A surface rich in carboxylates, interrupted by arginines and a small nonpolar patch, poses a problem of compensation: a binder must replace the water it strips from charged groups while fitting the hydrophobic side chains between them. Here that surface belongs to an ArsR family transcriptional regulator from Haloferax sulfurifontis, and the binder is an antibody Fv.

Target: MAMDLEYDGGGSSENALEKLLTPVSKVSILRALLDARVPMNPTDICETAGLSKNAWYDNAEDLIDLGAVKKVGDAGNSPIYMANRENELVRALERVYDIAAARDRDDPADKAMLDVPDELLSDDG

Starting design: VH: QVQLQESGPGLVKPSETLSLTCTVSGYSISSGSPWGWIRQPPGKGLEWIGSIYSFGYAEYNPSLKTRVTISVDTSKNQFSLKLSSVTAADTAVYYCARDGYRKIKGSGRTFLRLDIWGQGTMVTVSS VL: QSALTQPPSASGSPGQSVTISCTGTSSEFGRYNDVSWYQQHPGKAPKLMIYEVSKRPSGVPDRFSGSKSGNTASLTVSGLQAEDEADYYCSSHPRGPLAVFGGGTKLTVL

Backbone model:
């Protein structure tokens, strides 16, 4: 831009992909919801994503507005959410995660999660 | 005991819509699990058609997506399949199934398996 | 839709062990490692025999076992009995509730 007087007003204008992926907290939220494959409340999302409640609330409305996350109901007083796999960007991002996970398959943390003892698991009913 | 039972016409004419209902007993359909439809043509393997959650969110096999609709009626504890524009290739036994899950405590990660199946209903597409 | 690859048939004599393989790509298995195995007798619905690669539902005998190494899952039936003669399907959930099945293996007890 050289020094012209371009008033884009939206130097913060991002394409849909950039909005979906920034800040990295959004990536963490989407990965958590994609991994869950069942509805999650904000506490579960934060624990899974390794985020504070503030990080969830700072990013949740953008993810919903982008159509990447859907509120799907309430469990008691807590809203519950899922990743929106009807969104083509979300489906593409899930494939990115699948590829990345395959490259990281020797990660000890991932292997420990695959060998979880029954007493650390809960059933849907 | 949780039980799933398919119901609907066993004979459907070509170009018409196949319509089936799965009735769930002994368990609430609103429990968070996905609920699936799977079919098996005579002498062939299993094919996932699609699944639905009780709040109405459905996912479909891409090869069938343009012709398939799955719906849920929580007041009747039922979910249903419609497959439009059928041909002889759609002749199969149709199963409904629960996609049960286990969740890691303190984590959102889950494991899925189709743990409860209906008995299956044969649908023949023929003139 | 992709499918997992199984041998079309397998056989063994009573009392022996038989292993059925299930091979796929990383994308066909996905990142959840929730491989299941189903037994299907003629005219009957599939029955879950193994889930989460190696776990057995209540009521399934411990002579049924599962494992996975890399992109190959295996079902082993030890102490083979006549009633084990059936079709066996592997399955995974690679994305959300999407289920991918193997082509099936007819197990014959000789």
């Amino acid at each position: 831009m050289a020094m012209d007087l371009e008033y884009d007003g939206g130097g913060s204008s991002e394409n849909a992909l950039e909005k979906l992926l920034t800040p990295v907290s959004k990536v963490s939220i989407l990965r958590a919801l994609l991994d869950a494959r069942v509805p999650m409340n904000p506490t579960d999302i934060c624990e899974t994503a390794g985020l504070s409640k503030n990080a969830w609330y700072d990013n949740a409305e953008d993810l919903i507005d982008l159509g990447a996350v859907k509120k799907v109901g309430d469990a008691g007083n807590s809203p519950i959410y899922m990743a929106n796999r009807e969104n083509e960007l979300v489906r593409a991002l899930e494939r990115v995660y699948d590829i990345a996970a395959a490259r990281d398959r020797d990660d000890p943390a991932d292997k420990a999660m695959l060998d979880v003892p029954d007493e650390l698991l809960s059933d849907d009913g | 005991q949780v039980q799933l039972q398919e119901s609907g016409p066993g004979l459907v004419k070509p170009s018409e819509t196949l319509s089936l209902t799965c009735t769930v007993s002994g368990y609430s359909i609103s429990s968070g699990s996905p609920w699936g439809w799977i079919r098996q043509p005579p002498g062939k393997g299993l094919e996932w058609i699609g699944s639905i959650y009780s709040f109405g969110y459905a996912e479909y096999n891409p090869s069938l997506k343009t012709r398939v609709t799955i719906s849920v009626d929580t007041s009747k504890n039922q979910f249903s399949l419609k497959l439009s524009s059928v041909t002889a290739a759609d002749t199969a036994v149709y199963y409904c199934a629960r996609d049960g899950y286990r969740k890691i405590k303190g984590s959102g990660r889950t494991f899925l398996r189709l743990d409860i199946w209906g008995q299956g209903t044969m649908v023949t597409v023929s003139s | 839709q992709s499918a997992l690859t199984q041998p079309p048939s397998a056989s063994g004599s009573p009392g022996q062990s038989v292993t059925i393989s299930c091979t796929g790509t990383s994308s066909e298995f996905g990142r959840y490692n929730d491989v299941s195995w189903y037994q299907q007798h003629p005219g009957k619905a599939p029955k879950l025999m193994i889930y989460e690669v190696s776990k057995r539902p209540s009521g399934v005998p411990d002579r049924f076992s599962g494992s996975k190494s890399g992109n190959t899952a295996s079902l082993t039936v030890s102490g083979l009995q006549a009633e084990d003669e059936a079709d066996y399907y592997c399955s995974s959930h690679p994305r959300g509730p999407l289920a991918v099945f193997g082509g099936g293996t007819k197990l014959t007890v000789l």

All structures are computer models, and every effect on binding is predicted from them rather than measured. Numbering is sequential along each chain. Each trial mutates the reference, the best design so far.

Trial 1 makes heavy-chain R109L and F111L, and the modelled interaction is essentially unchanged. Position 109 gives up glancing contacts with target D35 and M113, while position 111 leaves target L121 and only grazes target R37. These contacts appear dispensable here, and the starting design remains the reference.

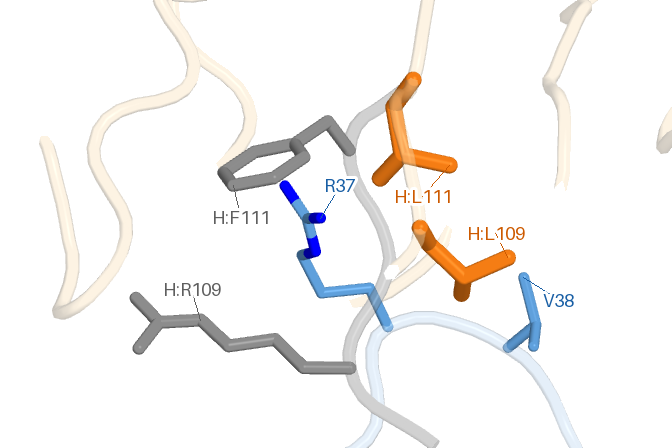
Heavy-chain R109L and F111L near target R37 and V38, with the old binder overlaid on the new pose (old side chains gray, new orange, target blue). In every panel, a dashed line is a polar contact in that particular model; some don't hold up in repeat predictions, and the text doesn't count them.

Trial 2 pairs heavy-chain E59W with L112K, and the predicted effect is strongly negative. In the reference, E59 forms a salt bridge with target R85, and L112 rests against target R37. The variant cannot be placed reliably, but removing an ion pair and putting lysine beside arginine are both plausible costs.

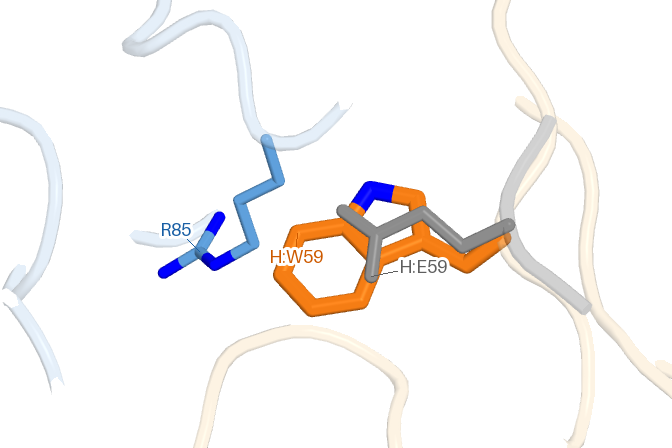
Heavy-chain E59W near target R85, overlaid on the earlier pose.

With heavy-chain Y27W and I104L in trial 3, the modelled interaction gets stronger. Tryptophan settles against target G125, which tyrosine only brushed. Leucine keeps the contacts with target M113 and L121 and adds L120, suggesting a better nonpolar fit. Light-chain K55 also gains a salt bridge to target D115. Both mutations enter the reference.

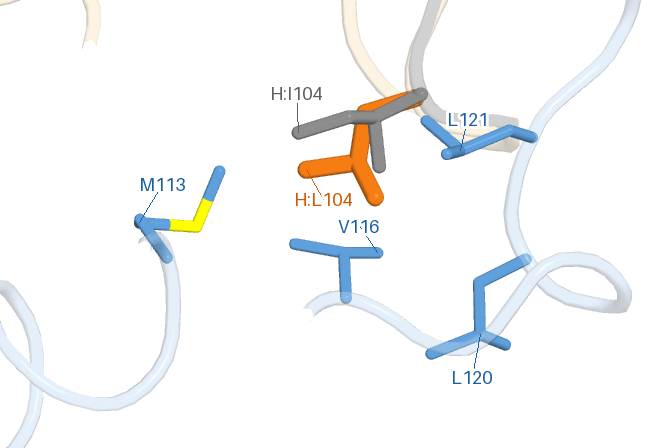
Heavy-chain I104L among target M113, V116, L120 and L121.

Trial 4 introduces heavy-chain K103I and F111Y, and the modelled interaction becomes much weaker. Position 103 loses its backbone hydrogen bond to target S122, and the ring at 111 moves from target M113 and L121 to R37. As the binder shifts, heavy-chain Y53 and F55 lose target M82.

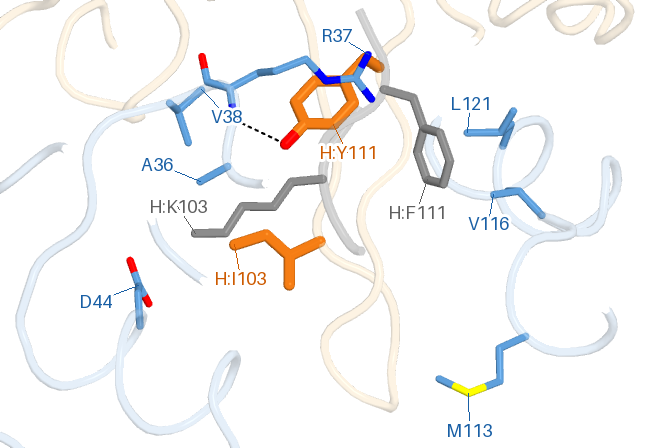
Heavy-chain K103I and F111Y with target R37, D44, M113 and L121.

In trial 5, heavy-chain K103I with light-chain R95K has a large negative predicted effect. The bond to target S122 disappears again, and light-chain K95 only skims target R85, whereas arginine lay against target E94. The binder again shifts.

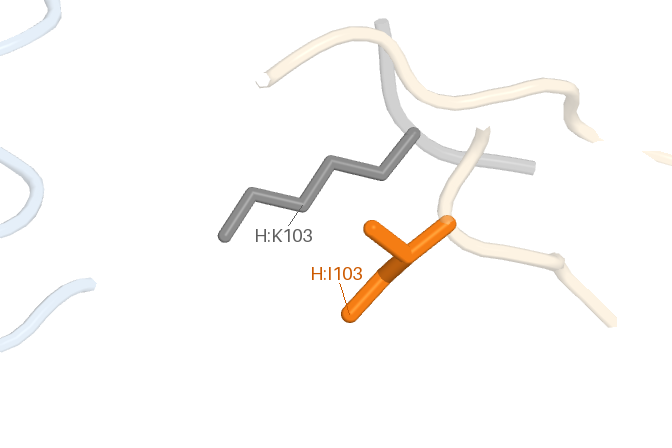
Heavy-chain K103I, with the old binder overlaid on the new pose.

Heavy-chain R102G and K103I, in trial 6, weaken the modelled interaction. Glycine forfeits the salt bridge to target D118 and the packing against target L121, and I103 again lacks a steady partner. All three K103I variants shift, so β-branching or lost charge may disturb this loop, although no trial isolates the mutation.

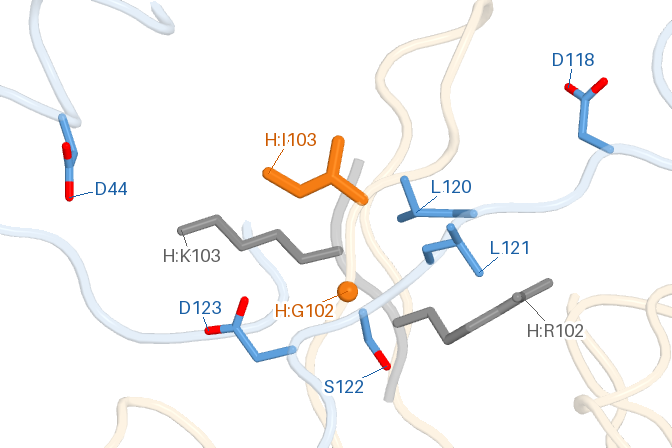
Heavy-chain R102G and K103I with target D44, D118, L121 and S122.

Trial 7 combines heavy-chain K103R with light-chain Y32F, and the predicted effect is positive. Arginine preserves the charge and the backbone bond to target S122, and its backbone gains a second bond to that residue. Phenylalanine loses the hydrogen bond to the target L34 backbone but still lies against target D35 and R37, suggesting that the ring suffices. Both mutations are carried forward.

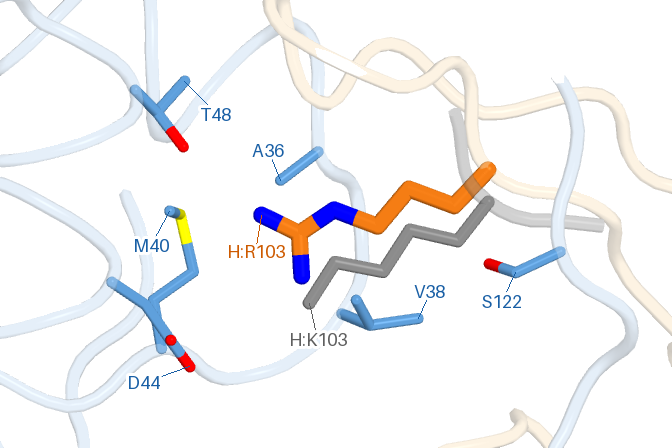
Heavy-chain K103R with target D44, T48 and S122.

Trial 8 makes heavy-chain L104R and light-chain F32Y, and the modelled interaction gets weaker. Leucine touched target M113, L120 and L121, but arginine retains only L121, perhaps because charge suits this nonpolar cluster poorly. The restored tyrosine hydrogen-bonds to target L34 and E94, so extra polar contacts do not guarantee improvement.

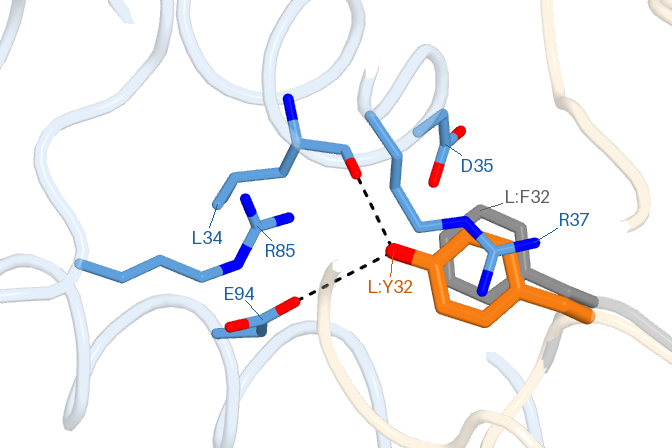
Light-chain F32Y with target L34, D35, R37 and E94.

For light-chain F32Y and R95G in trial 9, the predicted effect is negative. Tyrosine bonds to target L34 and R85 but leaves D35, while glycine cannot replace the arginine's packing against target E94. The binder moves, and heavy-chain Y53 loses its contacts with target R37 and M82.

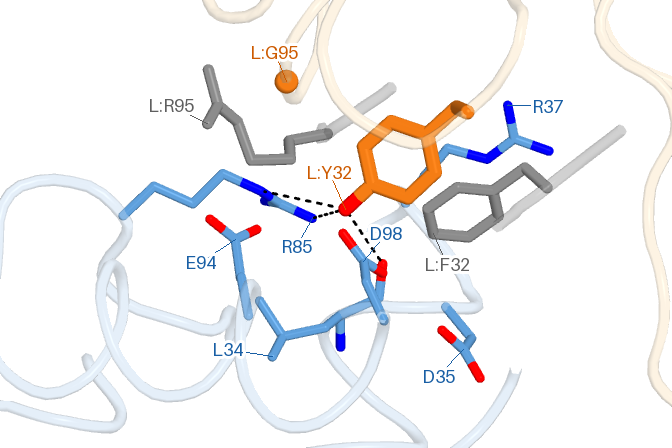
Light-chain F32Y and R95G with target L34, R37, R85 and E94.

Trial 10, heavy-chain R102H and R103E, gives a weaker modelled interaction. The pose changes, and the two positions lose their hold on target D118, L121 and S122. Removing two positive charges and adding a negative one probably suits this acidic target poorly.

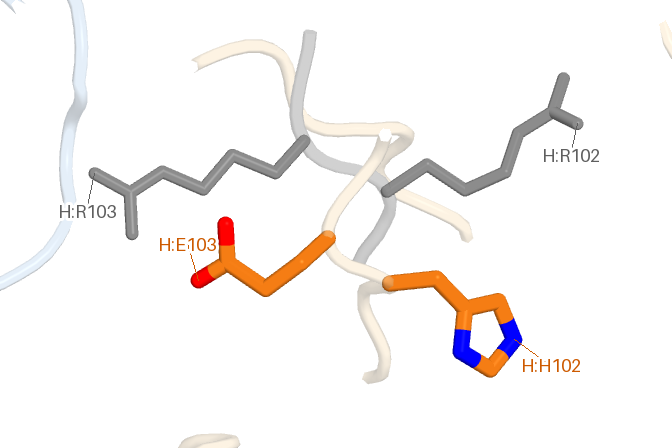
Heavy-chain R102H and R103E, with the old binder overlaid on the new pose.

Heavy-chain S107N and light-chain G96D have a negative predicted effect in trial 11. Both tighten marginal contacts: asparagine packs against target T48, and aspartate forms a salt bridge with target R37. However, the binder shifts and heavy-chain Y53 loses target R37 and M82, which may outweigh the local gains.

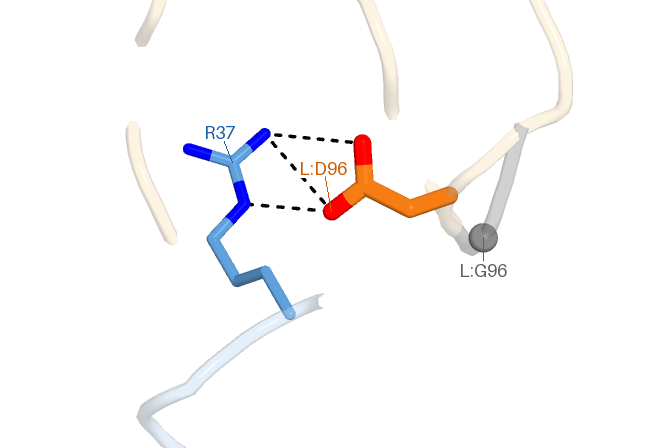
Light-chain G96D beside target R37, with the old binder overlaid on the new pose.

In trial 12, heavy-chain Y101S and light-chain F32Y make the modelled interaction far weaker. Serine keeps the backbone bond to target D124 but loses the ring's packing against target V38 and D124. The light-chain tyrosine regains its bond to target L34. Other F32Y variants suffer less, which suggests, without proving, that the heavy-chain ring matters.

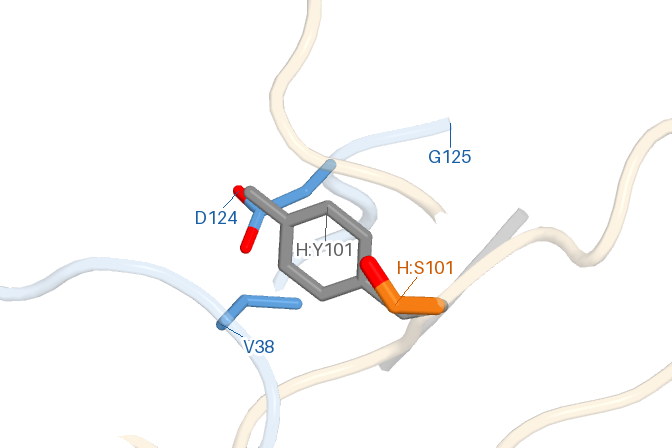
Heavy-chain Y101S with target V38, D124 and G125.

Trial 13 brings heavy-chain Y53N and R109I, with a strongly negative predicted effect. In the reference, Y53 bonds to the target R37 backbone and covers target P39 and M82, while R109 lies against target D35 and M113. No dependable pose emerges for the variant, so lost aromatic packing is only a possible explanation.

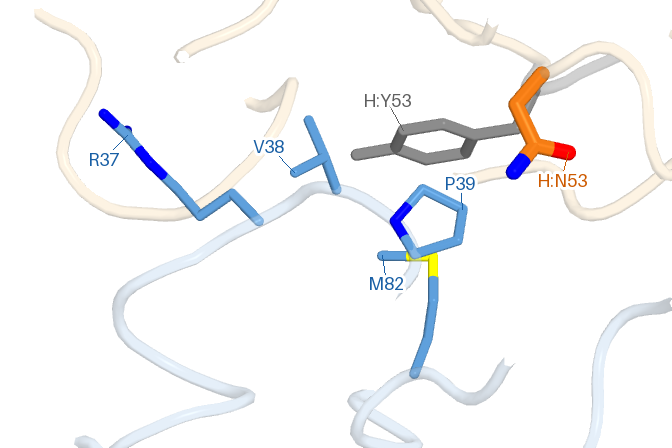
Heavy-chain Y53N with target R37, P39 and M82, overlaid on the earlier pose.

With heavy-chain Y53Q and L112I in trial 14, the modelled interaction weakens sharply. In a shifted pose, glutamine trades the tyrosine's contacts for target V38 alone, and isoleucine loses the leucine's contact with target R37. Shape may matter at both sites, beyond polarity or size.

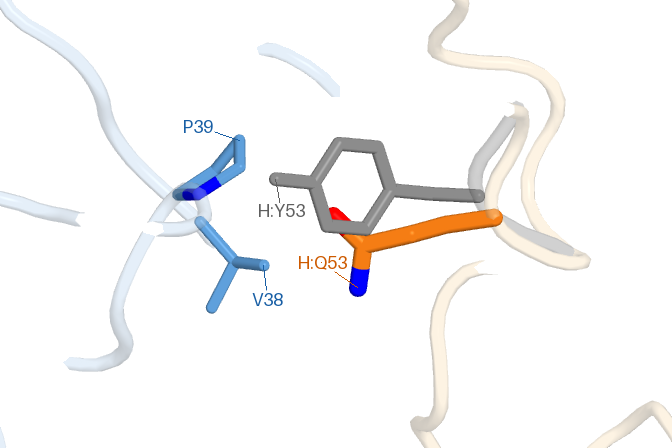
Heavy-chain Y53Q near target V38 and P39, with the old binder overlaid on the new pose.

Trial 15 makes heavy-chain P34I and F111P, and the modelled interaction gets stronger. Position 34, previously without a steady partner, now grazes target R37, as does P111, which gives up target M113 and L121. These contacts do not explain the gain. Proline may reshape the loop: in the shifted pose, heavy-chain R103 bonds to target T48 and heavy-chain K105 meets target D44, while heavy-chain L104 leaves target M113 and L121. Both mutations are kept.

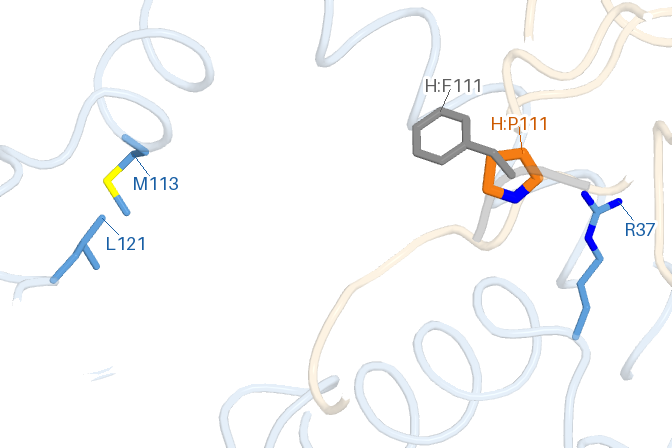
Heavy-chain F111P with target R37, M113 and L121.

This design is the best overall, with a confidently modelled interface and a far stronger predicted interaction than the start. It carries heavy-chain Y27W, P34I, K103R, I104L and F111P, plus light-chain Y32F.

Final design: VH: QVQLQESGPGLVKPSETLSLTCTVSGWSISSGSIWGWIRQPPGKGLEWIGSIYSFGYAEYNPSLKTRVTISVDTSKNQFSLKLSSVTAADTAVYYCARDGYRRLKGSGRTPLRLDIWGQGTMVTVSS VL: QSALTQPPSASGSPGQSVTISCTGTSSEFGRFNDVSWYQQHPGKAPKLMIYEVSKRPSGVPDRFSGSKSGNTASLTVSGLQAEDEADYYCSSHPRGPLAVFGGGTKLTVL

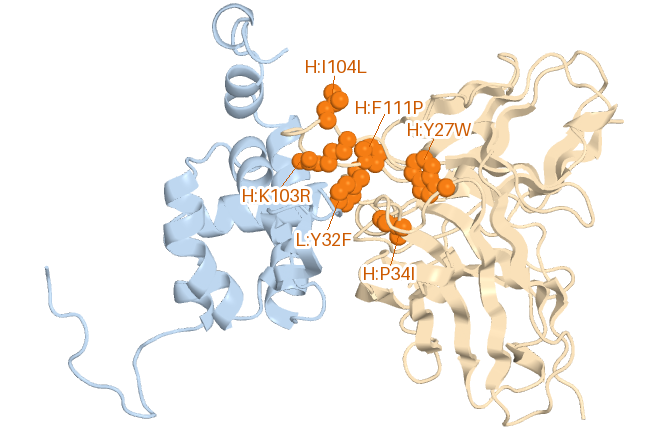
The final complex, with the target pale blue, the binder pale orange and mutated side chains as orange spheres.

The predictions favor a binder that surrounds target R37, with nonpolar packing from heavy-chain L112 and light-chain F32 and a countercharge from light-chain D34. Aromatic rings at heavy-chain 53, 55 and 101 cover the patch formed by target V38, P39, V72 and M82. Complementary charges complete the site: heavy-chain E59 pairs with target R85, heavy-chain R109 with target D35, and light-chain R31 with target D35, E94 and D98. Long basic side chains at heavy-chain 103 and 105 meet target D44, E47 and T48, whereas contacts with the target's C-terminal tail appear replaceable.

Because mutations come in pairs, individual warnings are tentative. The predictions disfavor removing the rings at heavy-chain 53 or 101, placing isoleucine or glutamate at heavy-chain 103, replacing heavy-chain R102, heavy-chain L112 or light-chain R95, and gaining local contacts at the price of pulling heavy-chain Y53 away from target R37 and M82.